Engineer: The target is large ribosomal subunit protein mL53 from Neoptera: MSVPFQGVLKRSGGITAAIAKQLRTLTLKPVNKVSIKFDPFHHKIEQTRYFMHYITAPKVQKTNLACKFKTEVICDRSDPIVTFKLANGDEVIFKSANLSVLEMFKLYNKHITVLAPKETETAPPIVTKSVKKTTGTKSQPKKK

The starting minibinder is: GEPRRFTFDDDDEPGYSIYRLRIIWKLVDAGVSEKELIKFLSEPRKSKTDFENATLYVKPDGSFRIEFKDQ

Predicted starting complex, target first:
Amino acid sequence: MSVPFQGVLKRSGGITAAIAKQLRTLTLKPVNKVSIKFDPFHHKIEQTRYFMHYITAPKVQKTNLACKFKTEVICDRSDPIVTFKLANGDEVIFKSANLSVLEMFKLYNKHITVLAPKETETAPPIVTKSVKKTTGTKSQPKKK
Amino acid sequence: GEPRRFTFDDDDEPGYSIYRLRIIWKLVDAGVSEKELIKFLSEPRKSKTDFENATLYVKPDGSFRIEFKDQ
């Protein structure tokens, strides 16, 4: 039965919420430079455009204010490329013409965000927090 | 012709790449033609602050003008 709900149908099936979920954990800390090379008139540019919109948002930029951005526009109908130059010397390249915004964020979180250090959980520096050893062994609590 | 390449890097001015990216999309969304976009990108650079205080007007034929605030 195809019963289009006005709001549900118009919301694109919750894709915006799925993107927001990815952005909650996303960090630019492992990244020295984000570069995009694109043609604004490329027939498959829309997902790349939206990806760049979200990743340049102020909330995301605040995760690493030292991360630099580079934009290159070439009006030759070539496929877009998004490149992440990582602090560890590696480079991650998205051939984004064939990727959705959600796919790109999932790939980013899977391969790049995991490189960010977990600062508070493994740092037992403060005597007042050393108690952690007596409680931190409750197995692998709620984490995945 | 030969495709034109335009590069905007934060090394030139903090936030410049992101700001230019957003302006490009505002022009495309407003219906600016490829020819007019290339012409805009070929012009001498203006600072991010100049564009933050500007108003974009786009005509039906895809041409445009930008009105900058007078100092």
């Amino acid at each position: 039965m195809s019963v289009p709900f006005q709001g549900v149908l118009k919301r694109s099936g919750g894709i915006t919420a799925a993107i927001a979920k990815q952005l909650r954990t996303l960090t630019l800390k492992p990244v020295n430079k984000v570069s995009i090379k694109f043609d604004p008139f490329h027939h498959k540019i829309e997902q790349t455009r939206y990806f760049m919109h979200y990743i340049t948002a102020p909330k995301v930029q605040k995760t690493n204010l030292a991360c630099k951005f580079k934009t290159e526009v070439i009006c030759d109908r070539s496929d877009p490329i998004v490149t992440f130059k990582l602090a560890n010397g590696d480079e991650v390249i998205f051939k984004s013409a064939n990727l959705s915004v959600l796919e790109m964020f999932k790939l980013y979180n899977k391969h790049i965000t995991v490189l960010a250090p977990k600062e508070t959980e493994t740092a037992p520096p403060i005597v007042t927090k050393s108690v952690k050893k007596t409680t931190g062994t409750k197995s692998q609590p709620k984490k995945k | 012709g030969e495709p034109r390449r335009f590069t905007f890097d934060d090394d030139d001015e903090p936030g410049y790449s992101i700001y230019r990216l957003r302006i490009i999309w505002k022009l495309v969304d407003a219906g600016v033609s490829e020819k007019e976009l290339i012409k805009f990108l070929s012009e001498p650079r203006k600072s991010k602050t100049d564009f933050e205080n500007a108003t974009l007007y786009v005509k039906p034929d895809g041409s445009f003008r930008i009105e900058f605030k007078d100092q």

Analyst: Every structure and every effect on binding discussed here is inferred by computation, not observed in an experiment.

Engineer: What does R5N do in the binder's first strand?

Analyst: Predicted binding stays about the same. R5 forms a salt bridge with the target's E72 and lies against both E72 and I74. The shorter, neutral asparagine keeps only a hydrogen bond to E72, and the binder's L21 also loses touch with the target's T71. In this design the salt bridge appears dispensable, but nothing is gained, so R5 stays.

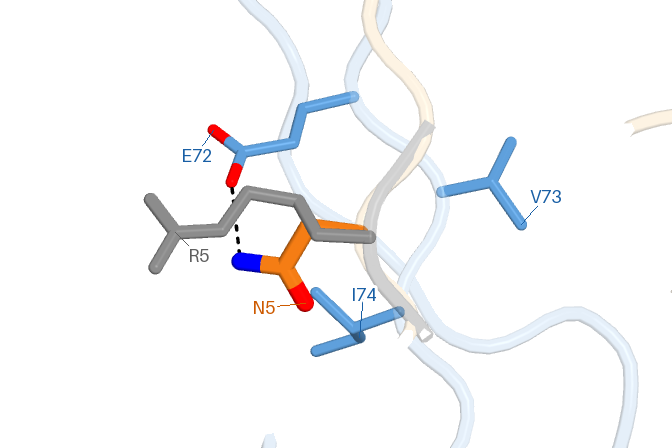
R5N beside the target's E72, V73 and I74, with the old side chain in gray, the new one in orange and target residues in blue. In every panel, a dashed line is a polar contact in that particular model; only those that persist from model to model count as bonds in the text.

Engineer: And I18V, in the first helix?

Analyst: There is no real change in predicted binding. I18 rests against the target's T56, Q61 and F69. Valine, a carbon shorter, still meets T56 and F69 but no longer reaches Q61, which suggests that the Q61 contact contributes little. The starting design remains the best design so far.

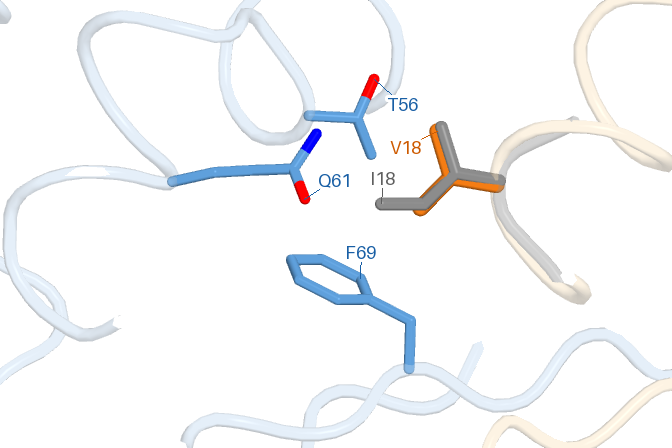
I18V with the target's T56, Q61 and F69.

Engineer: How about R4Q, in the loop leading into the first strand?

Analyst: The prediction comes out level. Arginine and glutamine alike only graze the target's V73, I74 and C75, so removing the charge disturbs little locally. Elsewhere, the binder's S17 loses a hydrogen bond to the target's K70 backbone, L21 leaves the target's T71, and E34 eases away from the like charge of the target's D39. R4 is retained.

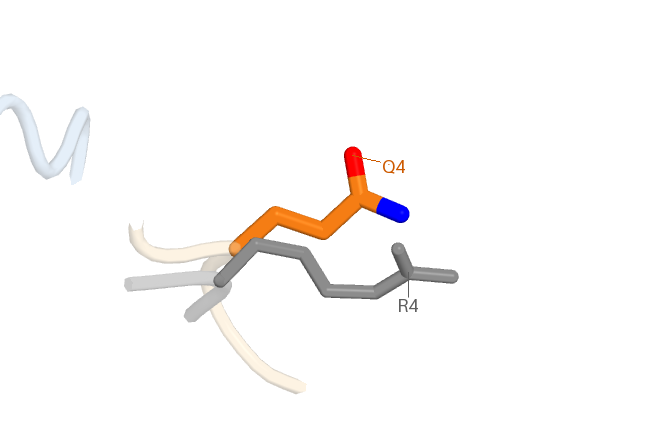
R4Q, with no target residue near enough to be drawn.

Engineer: What happens with T7V, in the first strand?

Analyst: It gives a predicted gain. T7 lies against the target's K70, while valine touches both K70 and E72. On either side, the binder's F6 and F8 make backbone hydrogen bonds with the target's V73 and T71, pairing the strands of the two proteins. Valine keeps the branched shape that suits a strand and replaces a hydroxyl with a methyl, which probably fits better against the carbon stems of those charged side chains. The T7V design becomes the best design so far.

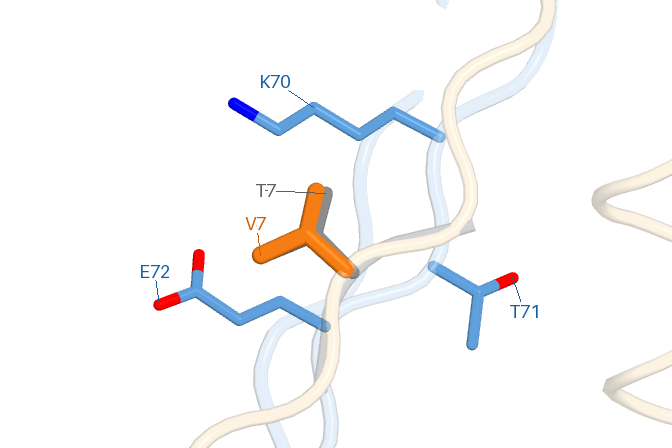
T7V alongside the target's K70, T71 and E72.

Engineer: With V7 in place, what about R5W?

Analyst: Neither a gain nor a loss is predicted. Tryptophan keeps contact with the target's I74 but gives up E72, salt bridge included. The binder's P3 and E34 also lose contact with the target's D76 and C75, respectively. The broad ring against I74 may compensate, but the substitution is not carried forward.

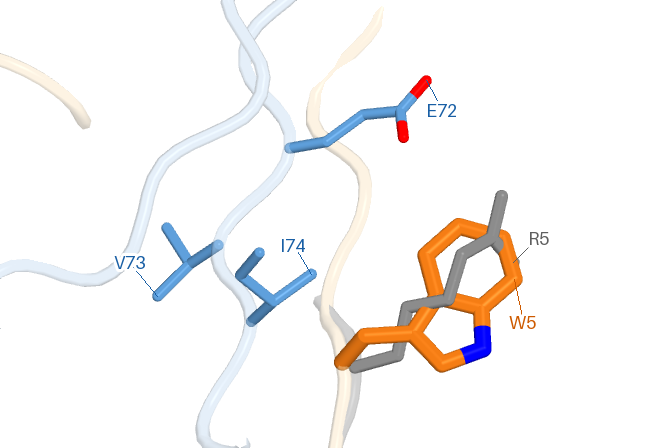
R5W with the target's E72, V73 and I74.

Engineer: What does D10N do, in the loop after that strand?

Analyst: The result is a predicted loss. D10 sits against the target's K68 and F69 and hydrogen-bonds to the F69 backbone, extending the strand pairing. Asparagine only brushes the target's C67, K68 and F69. The neighbors loosen too: the binder's D9 loses its salt bridge with the target's K33, and S17 loses its hold on the target's K70. A new backbone bond between the binder's R4 and the target's C75 does not make up for this. Since asparagine is about the size of aspartate, the negative charge may be what settles this loop among the target's lysines. D10 stays.

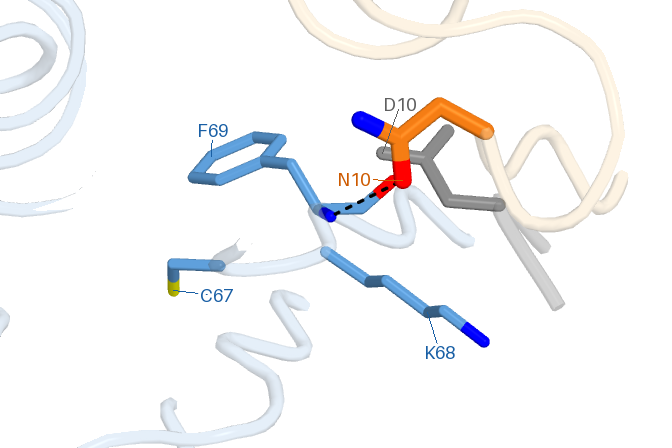
D10N near the target's C67, K68 and F69.

Engineer: And D29P, in the first helix?

Analyst: Predicted binding holds about steady. The salt bridge from D29 to the target's R49 gives way to simple contact between proline and R49. Other helix contacts shift, with the binder's I24 and V28 meeting the target's F38 and F41, while R22 and W25 lose the target's H53 and P40. Proline often strains a helix, but here the changes seem to balance. The best design so far still carries only T7V.

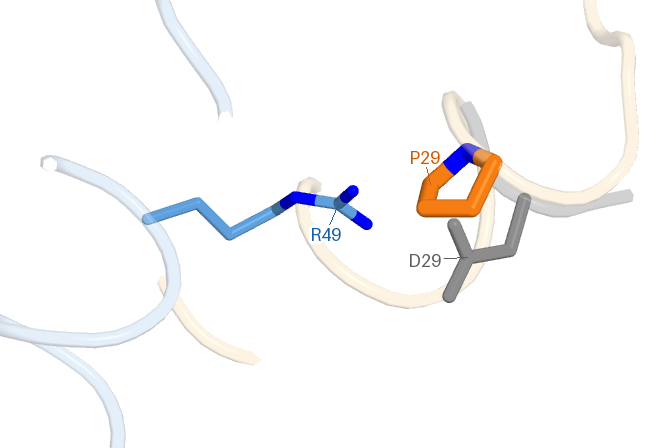
D29P next to the target's R49.

Engineer: E34R reverses a charge in the second helix. How does it fare?

Analyst: It is a draw in the predictions. E34 forms a salt bridge with the target's R77 but sits near the target's negative D39. Arginine inverts that arrangement, pairing with D39 and facing the like charge of R77, and both residues touch the target's F41. One attraction and one repulsion remain either way, which plausibly explains the tie. The binder's R4 also gains a backbone bond to the target's C75, and P3 leaves the target's D76. E34 is kept.

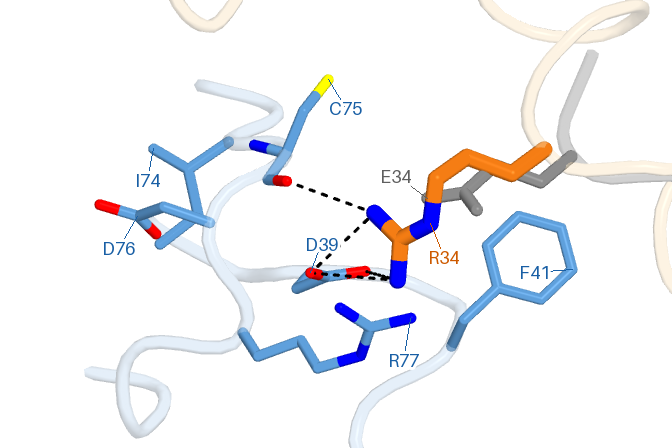
E34R among the target's D39, F41, I74, C75, D76 and R77.

Engineer: What about P3E, near the binder's N-terminus?

Analyst: A gain is predicted. P3 touches the target's I74 and D76, whereas glutamate makes no lasting contact with the target. Next door, however, the binder's R4 now hydrogen-bonds to the backbone of the target's C75. Removing the rigid proline may let the chain extend its strand pairing. That is probably not the whole story, since an R4 bond to C75 also appears with D10N and E34R without a net benefit. P3E/T7V is now the best design so far.

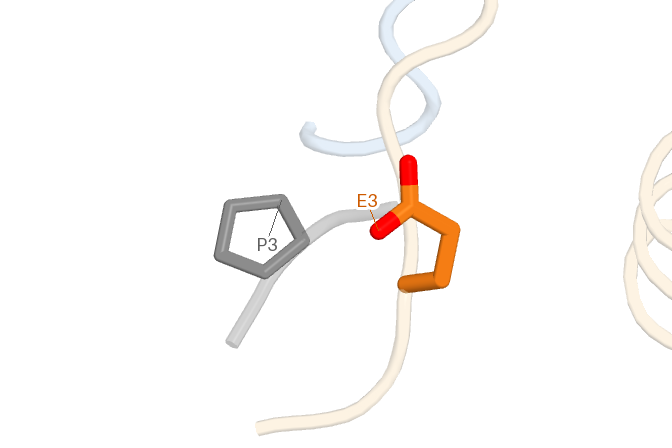
P3E, with the old binder laid onto the new pose and no target residue close enough to draw.

Engineer: What does T49Y do, in the binder's second strand?

Analyst: This design shows a predicted gain. Neither threonine nor tyrosine keeps steady contact with the target, and the only interface change is a lost hydrogen bond from the binder's R22 to the target's T56. The contacts do not explain the result, though tyrosine might help the binder's own fold. The substitution is carried forward, making P3E/T7V/T49Y the best design so far.

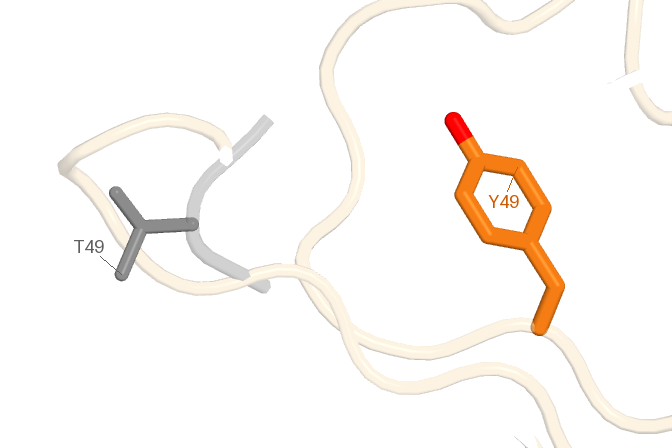
T49Y, with the old binder superimposed on the new pose and no target residue within drawing range.

Engineer: On that background, what happens with R4F?

Analyst: It brings a large predicted loss. Phenylalanine preserves R4's backbone bond with the target's C75 and adds contact with that residue. The binder's E34 loses its own contact with C75, while R22 gains hydrogen bonds to the target's H53 and T56. These shifts hardly account for so large a drop. Since glutamine is tolerated in the earlier design, this position may prefer a polar side chain. R4 stays.

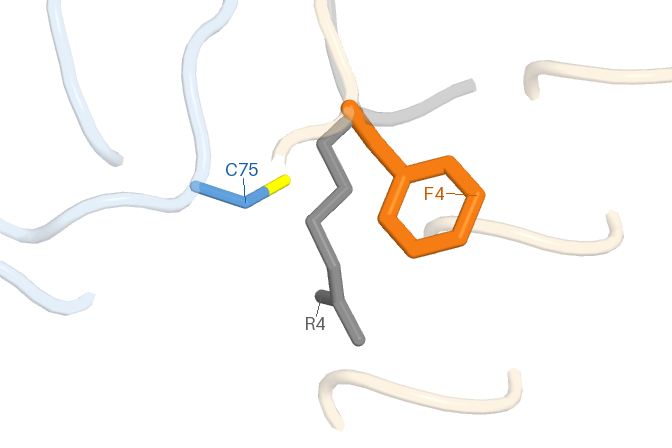
R4F beside the target's C75.

Engineer: And R4I at the same position?

Analyst: Here too the predicted loss is large. Isoleucine touches the target's C75, but the backbone bond is gone. The binder's E34 again loses C75, while F6 gains contact with the target's V73. The missing bond cannot be the common cause, because phenylalanine keeps it. Both substitutions put a hydrophobic group against C75, which seems a poor trade for a flexible, polar side chain. The best design so far is unchanged.

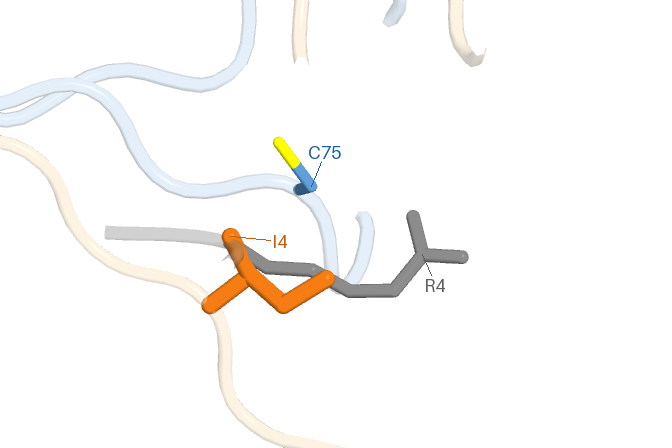
R4I beside the target's C75.

Engineer: How does R5H compare?

Analyst: It comes out as a predicted loss. Histidine stays against the target's I74 but loses the contact and salt bridge with E72. The binder's E34 leaves the target's C75, and R22 gains hydrogen bonds to the target's H53 and T56. Losing E72 is tempting to blame, but tryptophan loses it too without a penalty, albeit in an earlier design. The cause is uncertain, and R5 is retained.

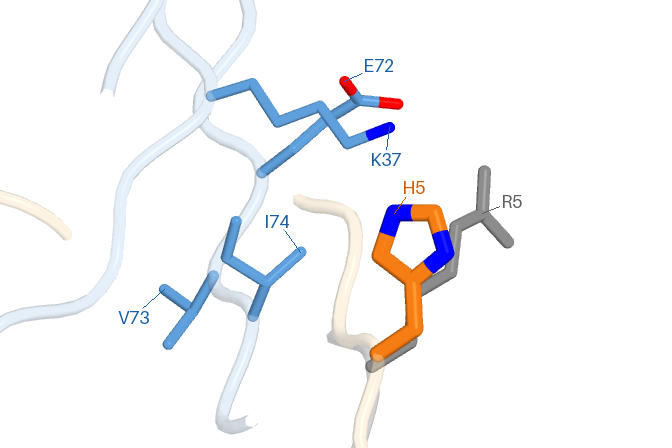
R5H with the target's K37, E72, V73 and I74.

Engineer: What about I24V, in the first helix?

Analyst: Predicted binding is essentially unchanged. In the best design so far, I24 only skims the target's P40 and V73, and valine settles against P40. Either branched hydrophobic residue seems adequate here, so I24 stays.

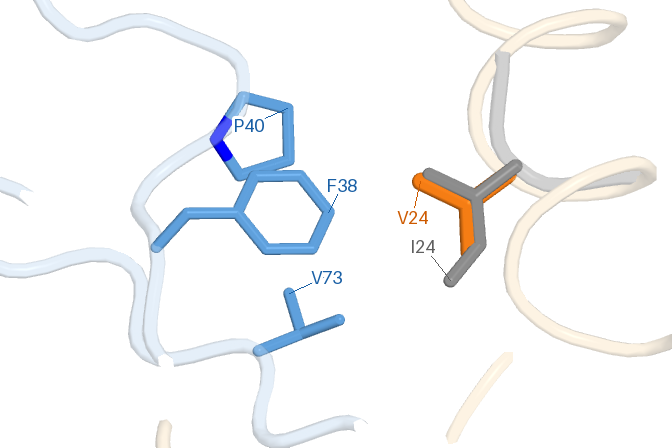
I24V near the target's F38, P40 and V73.

Engineer: And R22M, in the same helix?

Analyst: No appreciable difference is predicted. R22 donates a hydrogen bond to the backbone of the target's T56. Methionine cannot do that and finds no stable contact with the target. The bond therefore seems to add little, perhaps because water can satisfy the same groups. The substitution is not adopted.

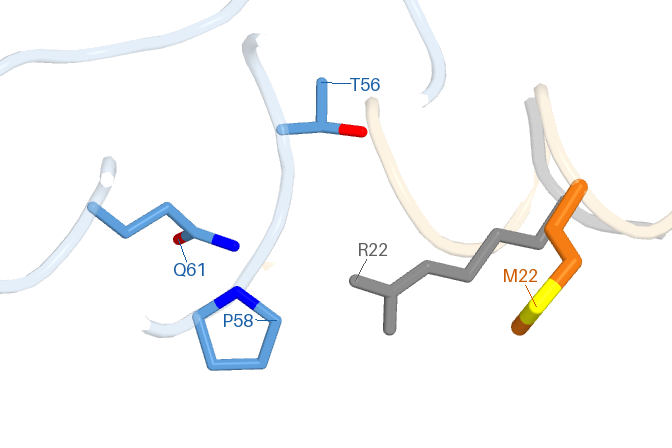
R22M with the target's T56, P58 and Q61.

Engineer: What does L37W do in the second helix?

Analyst: A large loss is predicted. Leucine and tryptophan both lie against the target's P40 and F41, so the extra bulk finds no new partner. Meanwhile the binder's W25 loses P40, E34 moves away from the target's C75 and D39, and I24 meets the target's F38. The larger ring probably crowds a patch that both binder helices share. L37 stays.

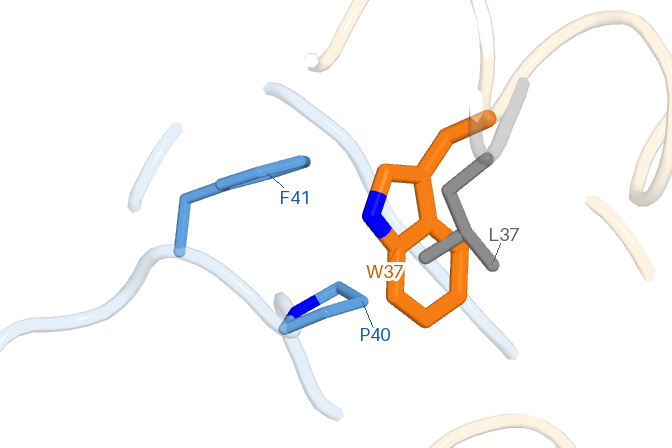
L37W against the target's P40 and F41.

Engineer: And R5K, which keeps the positive charge?

Analyst: The predicted loss is large. Lysine retains the contact and salt bridge with the target's E72 but loses I74, so charge alone does not substitute for arginine. Yet histidine keeps I74 and still fares worse than arginine, while asparagine loses I74 without penalty in the starting design. No single contact explains all the results at this position, and R5 is kept.

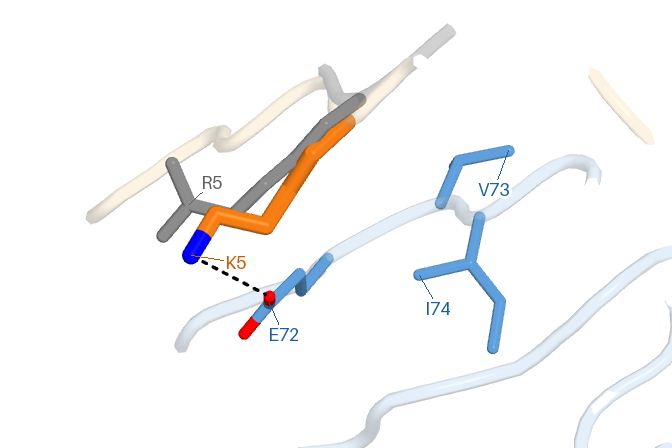
R5K with the target's E72, V73 and I74.

Engineer: Which design is best overall?

Analyst: The one carrying P3E/T7V/T49Y, with a large predicted gain over the start and a confidently modelled interface: GEERRFVFDDDDEPGYSIYRLRIIWKLVDAGVSEKELIKFLSEPRKSKYDFENATLYVKPDGSFRIEFKDQ

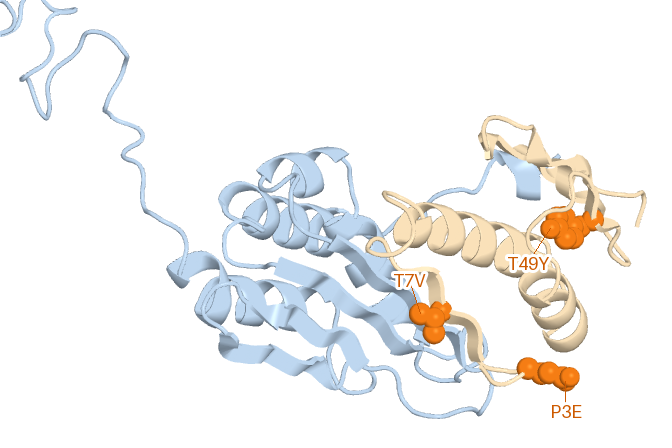
The whole final complex, with the target in pale blue, the binder in pale orange and the side chains that differ from the start as orange spheres.

Engineer: So what does this target want from a binder?

Analyst: The predictions favor a strand that pairs with the target's backbone from F69 to C75, through binder positions 4, 6, 8 and 10. Along it they favor a polar residue at 4, arginine at 5 against the target's E72 and I74, and valine at 7 against its K70 and E72. The binder's acidic D9, D10 and D11 suit the target's nearby lysines, and S17 hydrogen-bonds to the target's K70 and T71.

The helices supply hydrophobic side chains, though several are never varied. The binder's I18, L21 and W25 cover a target surface that includes F38, M52, T56 and F69, while L37, I38 and L41 meet the target's P40, F41, C75 and V73. Binder positions 18 and 24 accept valine, and the charges at 22, 29 and 34 look negotiable. Glutamate at 3 and tyrosine at 49 are favored without steady target contact.

The substitutions to avoid, on these predictions, are bulky hydrophobic residues at binder position 4, lysine or histidine at 5, asparagine in place of the charged D10, and tryptophan where L37 already fits.